Biochemist: Which surface of the target does this minibinder cover? The target is the beta subunit of bacterial integration host factor, a DNA-bending protein.

Target sequence: MTVTKSNLVNRMAESTGWTKVDCEILLNGFLANIIESLQRGNRVELRGFGSFYVKERQPRLVKNPKTKKVLSVDHRFVPIFKPAKNFKLTVNRQLLKKSGLLKNES

Starting binder: DAENETLPELFPKLARLFIKAKRKLEEVARKGGGKEEKEKVLDEFEEEFEREISKSDQYAFLKDYAEYLKRALRKRFLGE

Computed backbone of the complex, before any changes:
Amino acid sequence: MTVTKSNLVNRMAESTGWTKVDCEILLNGFLANIIESLQRGNRVELRGFGSFYVKERQPRLVKNPKTKKVLSVDHRFVPIFKPAKNFKLTVNRQLLKKSGLLKNES
Amino acid sequence: DAENETLPELFPKLARLFIKAKRKLEEVARKGGGKEEKEKVLDEFEEEFEREISKSDQYAFLKDYAEYLKRALRKRFLGE
């Protein structure tokens, strides 16, 4: 089952009593702010949640068969999310608990 | 202490500032207030928002979020 942005907006509206329109503005703006920060080459640190940053993917070297010159192609920058330690631990613990594996899986 | 606020603690405060500003703009509009009164609400919103995020350097990136939210309010209440 997939939780969508629309589902998250509905949950925000239900928990706060605010309109879905306002919740969507708040959510869309926050997401856009993260994207724009990464576009500028900045790292986004969200204490208690995780961090977003950009990693450069190693380019490939290819040789032009006619000129024999070596070219560097496919320079790419990839957005990465690294969850905080507590984020990872609580997700794992909750899923193990639901599966009945908490004490037997360790 | 308060300067090391986590985002789950900070974001609800910032969201409430947006809703507060929206409600003030609705009130100004209901009473027939004009552009100058609405601009004062937007200025107050920006000041309160920046005060909250300035408590920690890690949240400086949220200045653009303040601008995004301010633009959304301008579009709805001033048509800009």
């Amino acid at each position: 089952m997939t939780v969508t942005k629309s589902n998250l907006v509905n949950r925000m509206a239900e928990s706060t009593g605010w309109t879905k329109v306002d919740c969507e503005i708040l959510l869309n703006g926050f997401l856009a702010n993260i994207i724009e920060s990464l576009q500028r080459g900045n790292r986004v640190e969200l204490r208690g949640f995780g961090s977003f940053y950009v990693k450069e993917r190693q380019p490939r070297l290819v040789k032009n068969p006619k000129t024999k010159k070596v070219l560097s192609v496919d320079h790419r920058f990839v957005p990465i999310f690294k969850p905080a330690k507590n984020f990872k631990l609580t997700v794992n613990r909750q899923l193990l608990k639901k599966s009945g594996l908490l004490k037997n899986e360790s | 202490d308060a300067e090391n606020e986590t985002l789950p603690e900070l974001f609800p405060k910032l969201a409430r500032l947006f809703i507060k500003a929206k409600r003030k703009l609705e009130e100004v509009a209901r009473k027939g207030g004009g552009k100058e009164e609405k601009e004062k609400v937007l200025d107050e919103f920006e000041e309160e928002f920046e005060r909250e995020i300035s408590k920690s350097d890690q949240y400086a990136f949220l200045k653009d979020y303040a601008e995004y939210l301010k633009r959304a309010l301008r579009k709805r209440f001033l048509g800009e």

Structural biologist: It covers a helical face carrying the target's Asp22, Leu26, Gly29 and Phe30, with Trp18 in a loop at one end and Leu46 and Arg47 at the other. The binder mainly uses its first and third helices. All structures and effects here are computed by prediction, not measured.

Biochemist: Taking each variant against the current lead, initially the starting binder, what does p.Phe61Arg+p.Tyr65Phe do?

Structural biologist: Phe61 rests on the target's Asn33, Val44 and Leu46. Tyr65 covers the target's Gly29, Phe30 and Asn33 and hydrogen-bonds to the Leu26 backbone. Predicted binding is far weaker, with no reliable placement of the binder. Putting charge on a greasy patch and removing a bonding hydroxyl could both hurt.

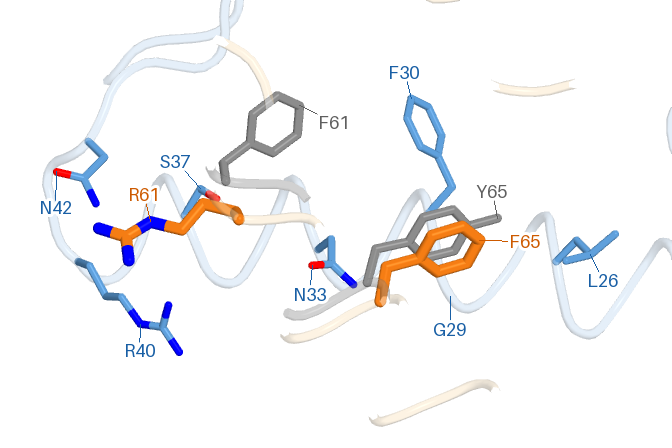
Binder p.Phe61Arg+p.Tyr65Phe near target Leu26, Phe30 and Asn33, with old side chains gray, new ones orange and target residues blue. Here and below, any dashes link polar atoms that lie close in one sampled model; some don't hold up in repeat predictions, and the text doesn't count them.

Biochemist: And p.Phe11Tyr+p.Tyr68Arg?

Structural biologist: Phe11 touches the target's Phe30, and Tyr68 its Ile25, Asn28 and Gly29. The pair is expected to reduce affinity greatly. The binding mode becomes uncertain, perhaps because both substitutions add polarity to largely nonpolar contacts.

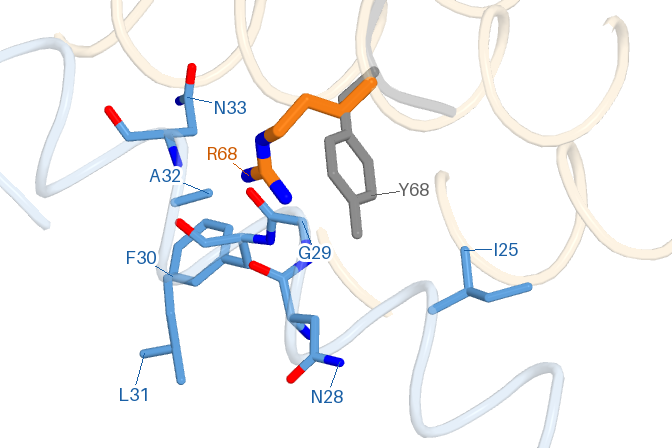
Binder p.Tyr68Arg, overlaid on the earlier pose, near target Ile25, Asn28 and Gly29.

Biochemist: What about p.Ala15Ser+p.Glu80Gln?

Structural biologist: Ala15 sits against the target's Trp18 and Leu26, while Glu80 has no lasting contact. This is computed to be favorable and becomes the current lead. Ser15 keeps both neighbors and Gln80 stays free, so the contacts don't explain the gain.

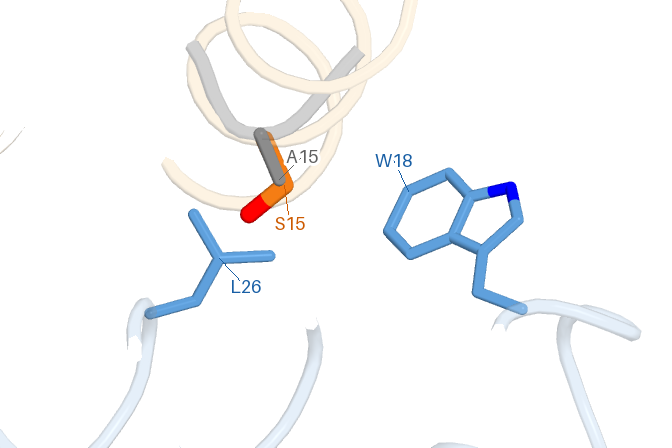
Binder p.Ala15Ser beside target Trp18 and Leu26.

Biochemist: On that background, what does p.Lys22Glu+p.Leu62Lys do?

Structural biologist: The binder's Lys22 forms a salt bridge with the target's Asp22, and Leu62 meets the target's Phe30. Predicted binding is much weaker, and no dependable pose emerges. Lysine may be poorly tolerated beside that aromatic ring, though this pair cannot separate it from the charge reversal.

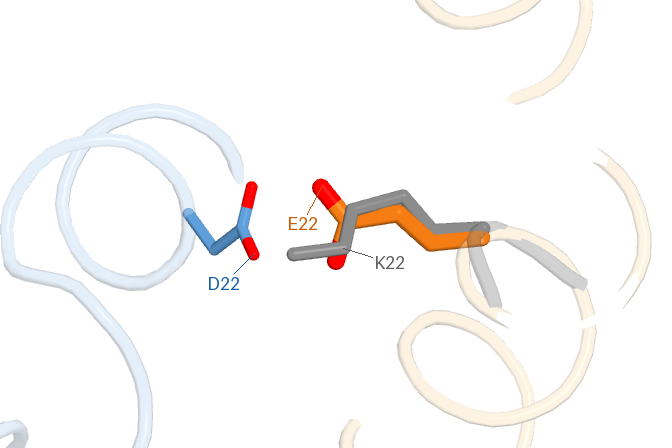
Binder p.Lys22Glu, overlaid on the earlier pose, near target Asp22.

Biochemist: How does p.Phe11Thr+p.Gln58Trp fare?

Structural biologist: In the current lead, Phe11 contacts the target's Leu26 and Phe30, and Gln58 lies against its Arg47, hydrogen-bonding to the backbone. The variant is computed to be highly unfavorable, leaving the docking unresolved. Threonine probably covers too little nonpolar surface, and tryptophan may not reproduce the hydrogen bond.

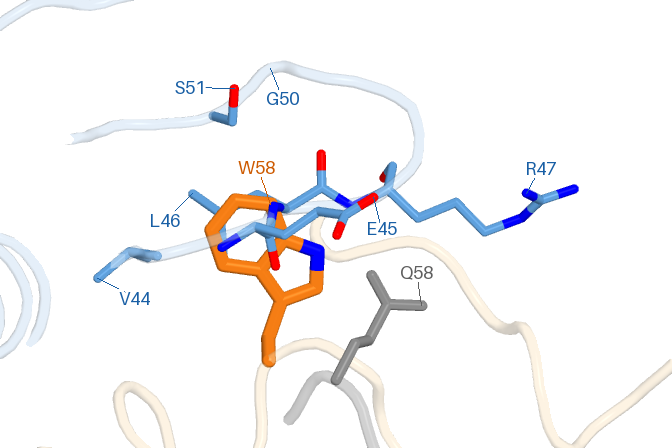
Binder p.Gln58Trp, overlaid on the earlier pose, near target Glu45, Leu46 and Arg47.

Biochemist: And p.Arg16Glu+p.Tyr68Asp?

Structural biologist: Arg16 leans on the target's Trp18, and Tyr68 on its Ile25 and Gly29. These substitutions are expected to reduce affinity sharply. Without a trustworthy pose, I can only suggest that carboxylates are poor replacements on these nonpolar surfaces.

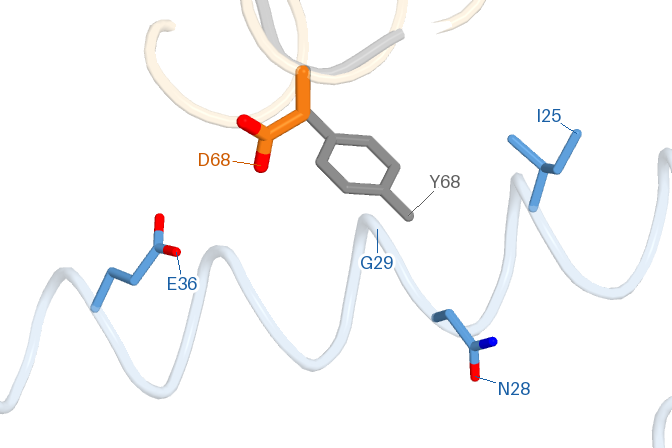
Binder p.Tyr68Asp, overlaid on the earlier pose, near target Ile25, Gly29 and Glu36.

Biochemist: What happens with p.Phe11Met+p.Gln58Glu?

Structural biologist: Again, Phe11 spans the target's Leu26 and Phe30, and Gln58 bonds to its Arg47 backbone. Predicted binding is far weaker. Met11 reaches only Phe30. Glu58 trades the hydrogen bond for a salt bridge with Arg47, which loses contact with the binder's Asn4. The new charge pair apparently cannot offset these losses.

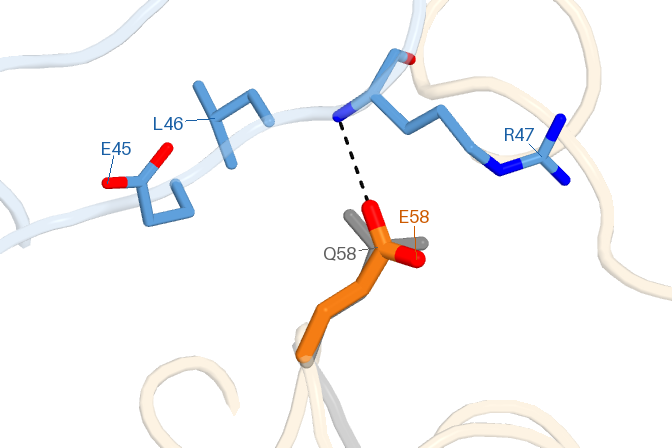
Binder p.Gln58Glu beside target Glu45, Leu46 and Arg47.

Biochemist: What about p.Phe11Arg+p.Phe18Trp?

Structural biologist: Phe11 covers the target's Leu26 and Phe30, and Phe18 its Asp22, Ile25 and Leu26. The combination is computed to be strongly unfavorable, with no convincing bound arrangement. Charge at position 11 is the likelier problem, since tryptophan preserves the aromatic character of position 18.

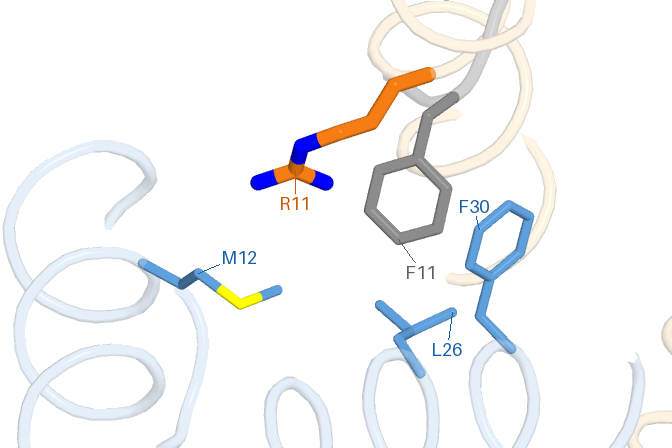
Binder p.Phe11Arg, overlaid on the earlier pose, near target Met12, Leu26 and Phe30.

Biochemist: And p.Phe11Tyr+p.Tyr59Phe?

Structural biologist: Phe11 has those same partners, while Tyr59 only grazes the target's Glu45, Leu46 and Arg47. A large reduction in affinity is expected, and the pose is uncertain. Both Tyr11 variants fare badly, suggesting that even an added hydroxyl is unwelcome, although neither isolates it.

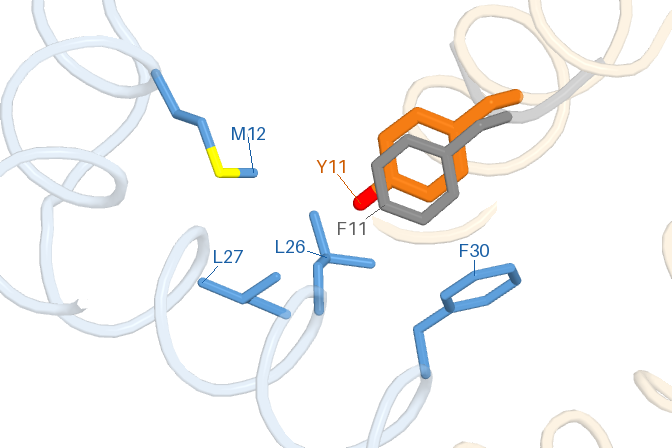
Binder p.Phe11Tyr, overlaid on the earlier pose, near target Met12, Leu26 and Phe30.

Biochemist: How about p.Ser15Asn+p.Leu62Met?

Structural biologist: Ser15 touches the target's Trp18 and Leu26, and Leu62 its Phe30. Predicted binding is much weaker. Asn15 keeps its neighbors, but Met62 makes no persistent contact. The binder's Phe61 picks up the target's Phe30 and Ile34, while Tyr65 loses the target's Asn33. A larger residue at 15 may disturb how the helices sit.

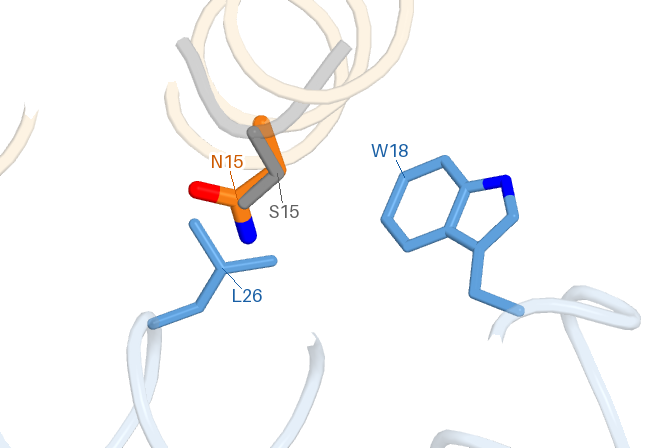
Binder p.Ser15Asn beside target Trp18 and Leu26.

Biochemist: What does p.Glu5Gln+p.Ile19Trp do?

Structural biologist: Glu5 brushes the target's Arg47, and Ile19 fits against its Trp18 and Asp22. This is computed to be very unfavorable, and the binder cannot be placed with confidence. Crowding by the bulky indole is one possible cause.

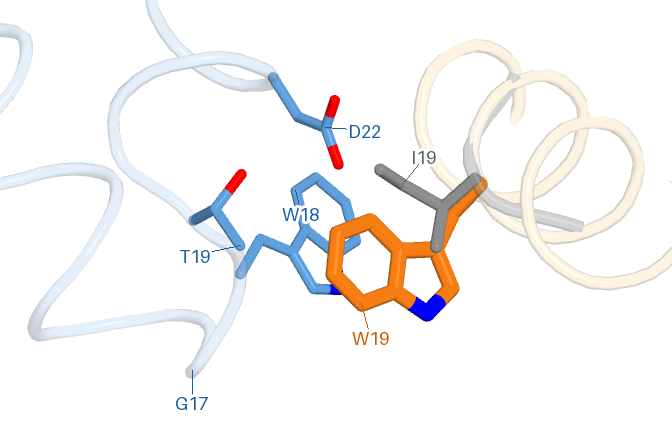
Binder p.Ile19Trp, overlaid on the earlier pose, near target Trp18 and Asp22.

Biochemist: And p.Thr6Trp+p.Ser15Leu?

Structural biologist: Thr6 lies along the target's Arg47 and Gly48, and Ser15 against its Trp18 and Leu26. The pair is expected to reduce affinity. Leu15 retains its partners. Trp6 takes over the binder's Leu7 contacts with target Phe30 and Leu46, along with the backbone hydrogen bond to Arg47. It seems to displace existing packing instead of adding to it.

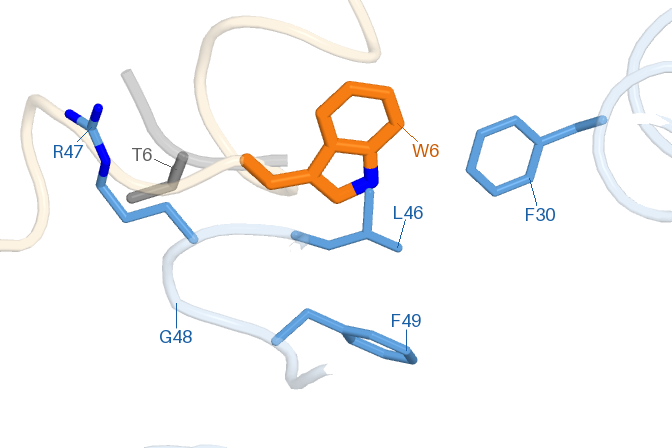
Binder p.Thr6Trp beside target Phe30, Leu46 and Arg47.

Biochemist: What about p.Phe11Ala+p.Ile19Leu?

Structural biologist: Phe11 bridges the target's Leu26 and Phe30, and Ile19 meets its Trp18 and Asp22. Predicted binding is far weaker. Leu19 keeps those contacts, but Ala11 loses touch with the target, and the binder's Asn4, Ser15 and Arg16 each lose a partner. Although Phe61 gains target Phe30 and Ile34, removing the ring probably loosens the first helix.

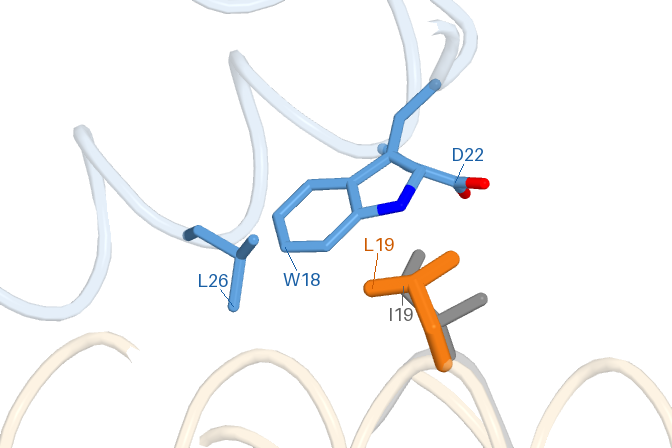
Binder p.Ile19Leu beside target Trp18, Asp22 and Leu26.

Biochemist: How does p.Thr6Ser+p.Arg16Leu compare?

Structural biologist: Thr6 contacts the target's Arg47 and Gly48, and Arg16 its Trp18. The variant is computed to be unfavorable. Ser6 only skims Arg47, while Leu16 still meets Trp18. Losing threonine's methyl group, or arginine's charge beside an aromatic ring, could account for it.

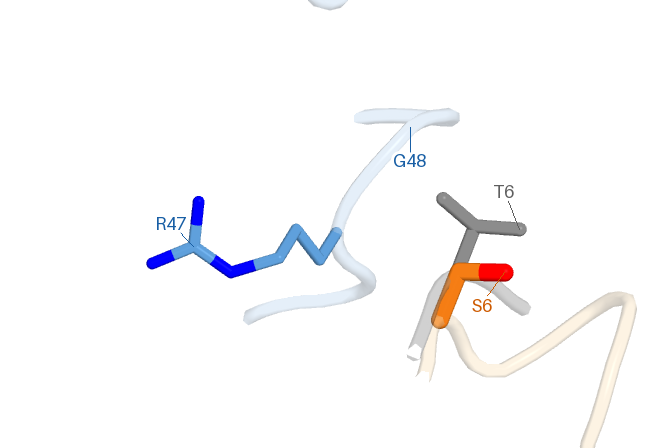
Binder p.Thr6Ser beside target Arg47 and Gly48.

Biochemist: And p.Phe18Trp+p.Asp64Asn?

Structural biologist: Phe18 sits on the target's Asp22, Ile25 and Leu26, and Asp64 forms a salt bridge with its Arg40. These substitutions are expected to enhance affinity, giving a new current lead. The binder's Trp18 keeps the same partners, while Asn64 gives up the bridge and just brushes target Asn33. The larger ring may cover the patch better, though its share is not isolated. This also points toward Arg11 as the problem in the earlier p.Phe18Trp variant.

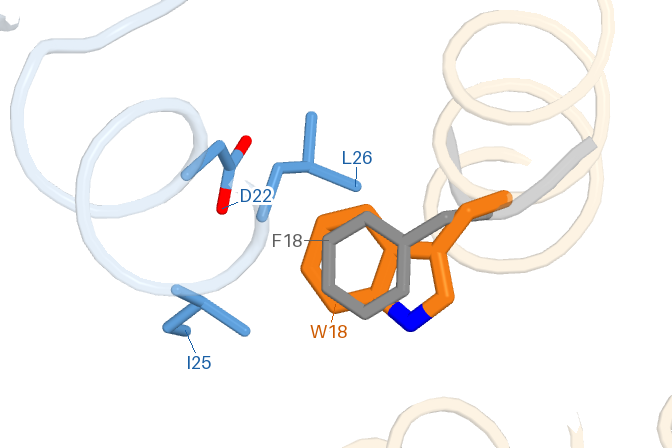
Binder p.Phe18Trp beside target Asp22, Ile25 and Leu26.

Biochemist: From there, what does p.Thr6Asp+p.Tyr68Asn do?

Structural biologist: Thr6 touches the target's Arg47 and Gly48, and Tyr68 now rests on its Gly29. Predicted binding is weaker. Asp6 keeps both contacts without forming a salt bridge, and Asn68 makes only glancing contact with target Gly29, Asn33 and Glu36. Glycine leaves a flat spot on a helix, which a ring probably covers better.

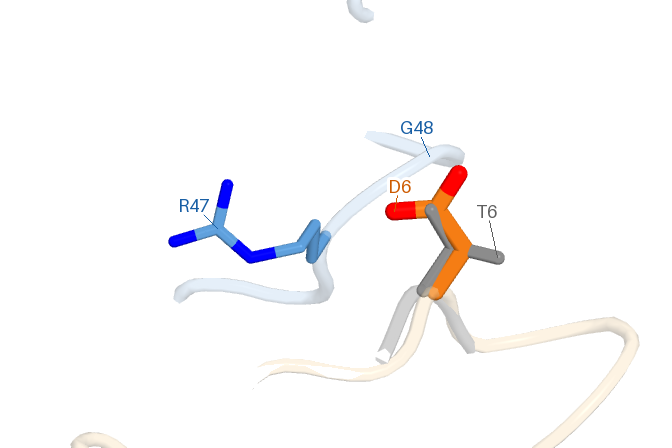
Binder p.Thr6Asp beside target Arg47 and Gly48.

Biochemist: What about p.Glu5His+p.Phe61Val?

Structural biologist: Glu5 grazes the target's Arg47. Phe61 spans its Phe30, Asn33, Ile34, Val44 and Leu46, with a backbone hydrogen bond to Asn33. The variant is computed to be strongly unfavorable. His5 remains marginal, and Val61 keeps only the hydrogen bond and Val44. The binder's Asn4, Thr6 and Leu7 also lose interactions with Arg47. Valine appears too small for this site.

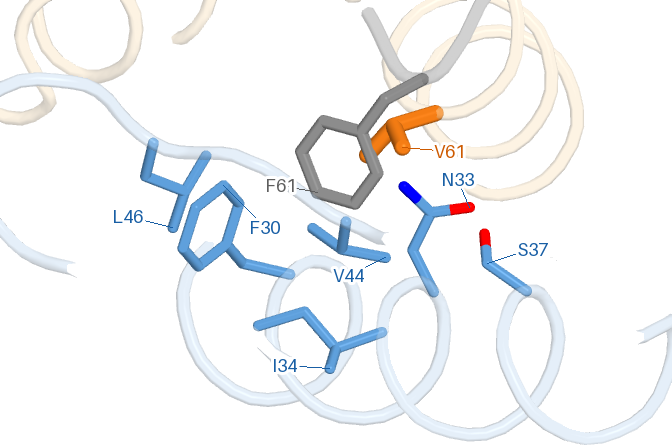
Binder p.Phe61Val near target Phe30, Asn33, Ile34, Val44 and Leu46.

Biochemist: And p.Lys22Glu+p.Leu62Tyr?

Structural biologist: The binder's Lys22 pairs with the target's Asp22, while Leu62 now has no consistent target contact. Predicted binding is stronger, and this becomes the current lead. Glu22 sits near the like-charged Asp22, and Tyr62 lightly touches target Phe30 and Leu46, so the contacts hardly explain the gain. The salt bridge is dispensable here, which casts suspicion on Lys62 in the earlier pairing, although the background differs.

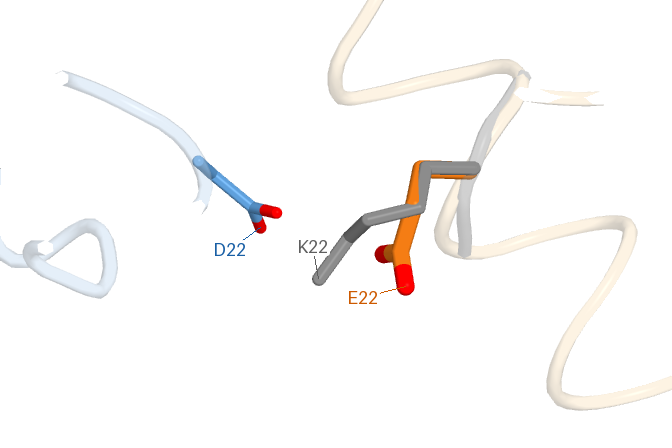
Binder p.Lys22Glu beside target Asp22.

Biochemist: How does p.Leu7Phe+p.Tyr62Phe fare?

Structural biologist: Leu7 nestles against the target's Phe30, Leu46 and Phe49, its backbone bonding to that of Arg47. Tyr62 skims target Phe30 and Leu46. The pair is expected to reduce affinity. Phe7 keeps its contacts, but Phe62 loses its light touch, and the binder's Phe11 loses target Met12 and Leu26. The larger residue at 7 may push Phe11 aside.

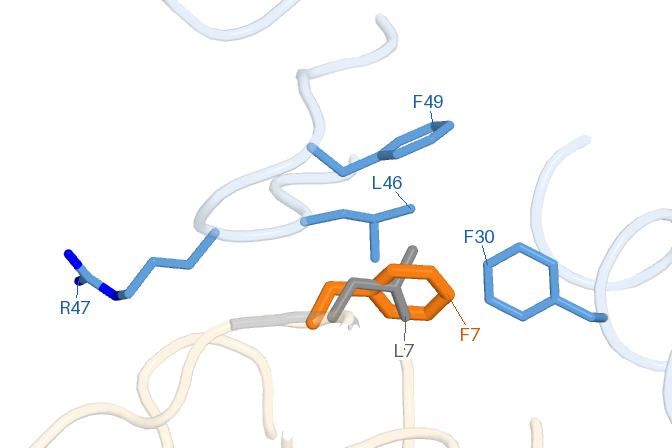
Binder p.Leu7Phe beside target Phe30, Leu46, Arg47 and Phe49.

Biochemist: Which design is best overall?

Structural biologist: The one carrying p.Ala15Ser+p.Phe18Trp+p.Lys22Glu+p.Leu62Tyr+p.Asp64Asn+p.Glu80Gln. Its predicted binding is far stronger than the starting binder's, and its interface is modelled with confidence.

Final binder: DAENETLPELFPKLSRLWIKAERKLEEVARKGGGKEEKEKVLDEFEEEFEREISKSDQYAFYKNYAEYLKRALRKRFLGQ

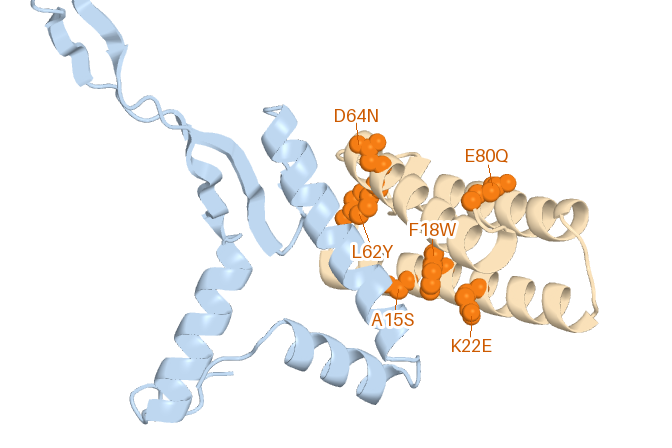
The final complex, with the target pale blue, the binder pale orange and side chains that differ from the start as orange spheres.

Biochemist: So what does this target want from a binder?

Structural biologist: The predictions favor close nonpolar packing around the target's Leu26 and Phe30. On the binder's first helix, that means leucine at 7, phenylalanine at 11, a large aromatic at 18 and isoleucine at 19. A small residue at 15 and arginine at 16 suit the target's Trp18, while Thr6 and the Leu7 backbone engage its Arg47.

On the third helix, they favor Phe61 across the patch running to target Val44 and Leu46, Tyr65 with its hydrogen bond to the target's Leu26 backbone, and Tyr68 over target Gly29. Tyrosine is accommodated at 62. The binder's Asp57 and Arg76 form salt bridges with target Arg47 and Asp22, but neither is varied, and the original bridges from positions 22 and 64 appear expendable.

The predictions argue against replacing Phe11, shrinking or charging Phe61, putting lysine at 62, losing the ring at 68, or adding bulk at 6, 7, 15 or 19. Because every variant pairs two substitutions, each of these preferences remains an inference.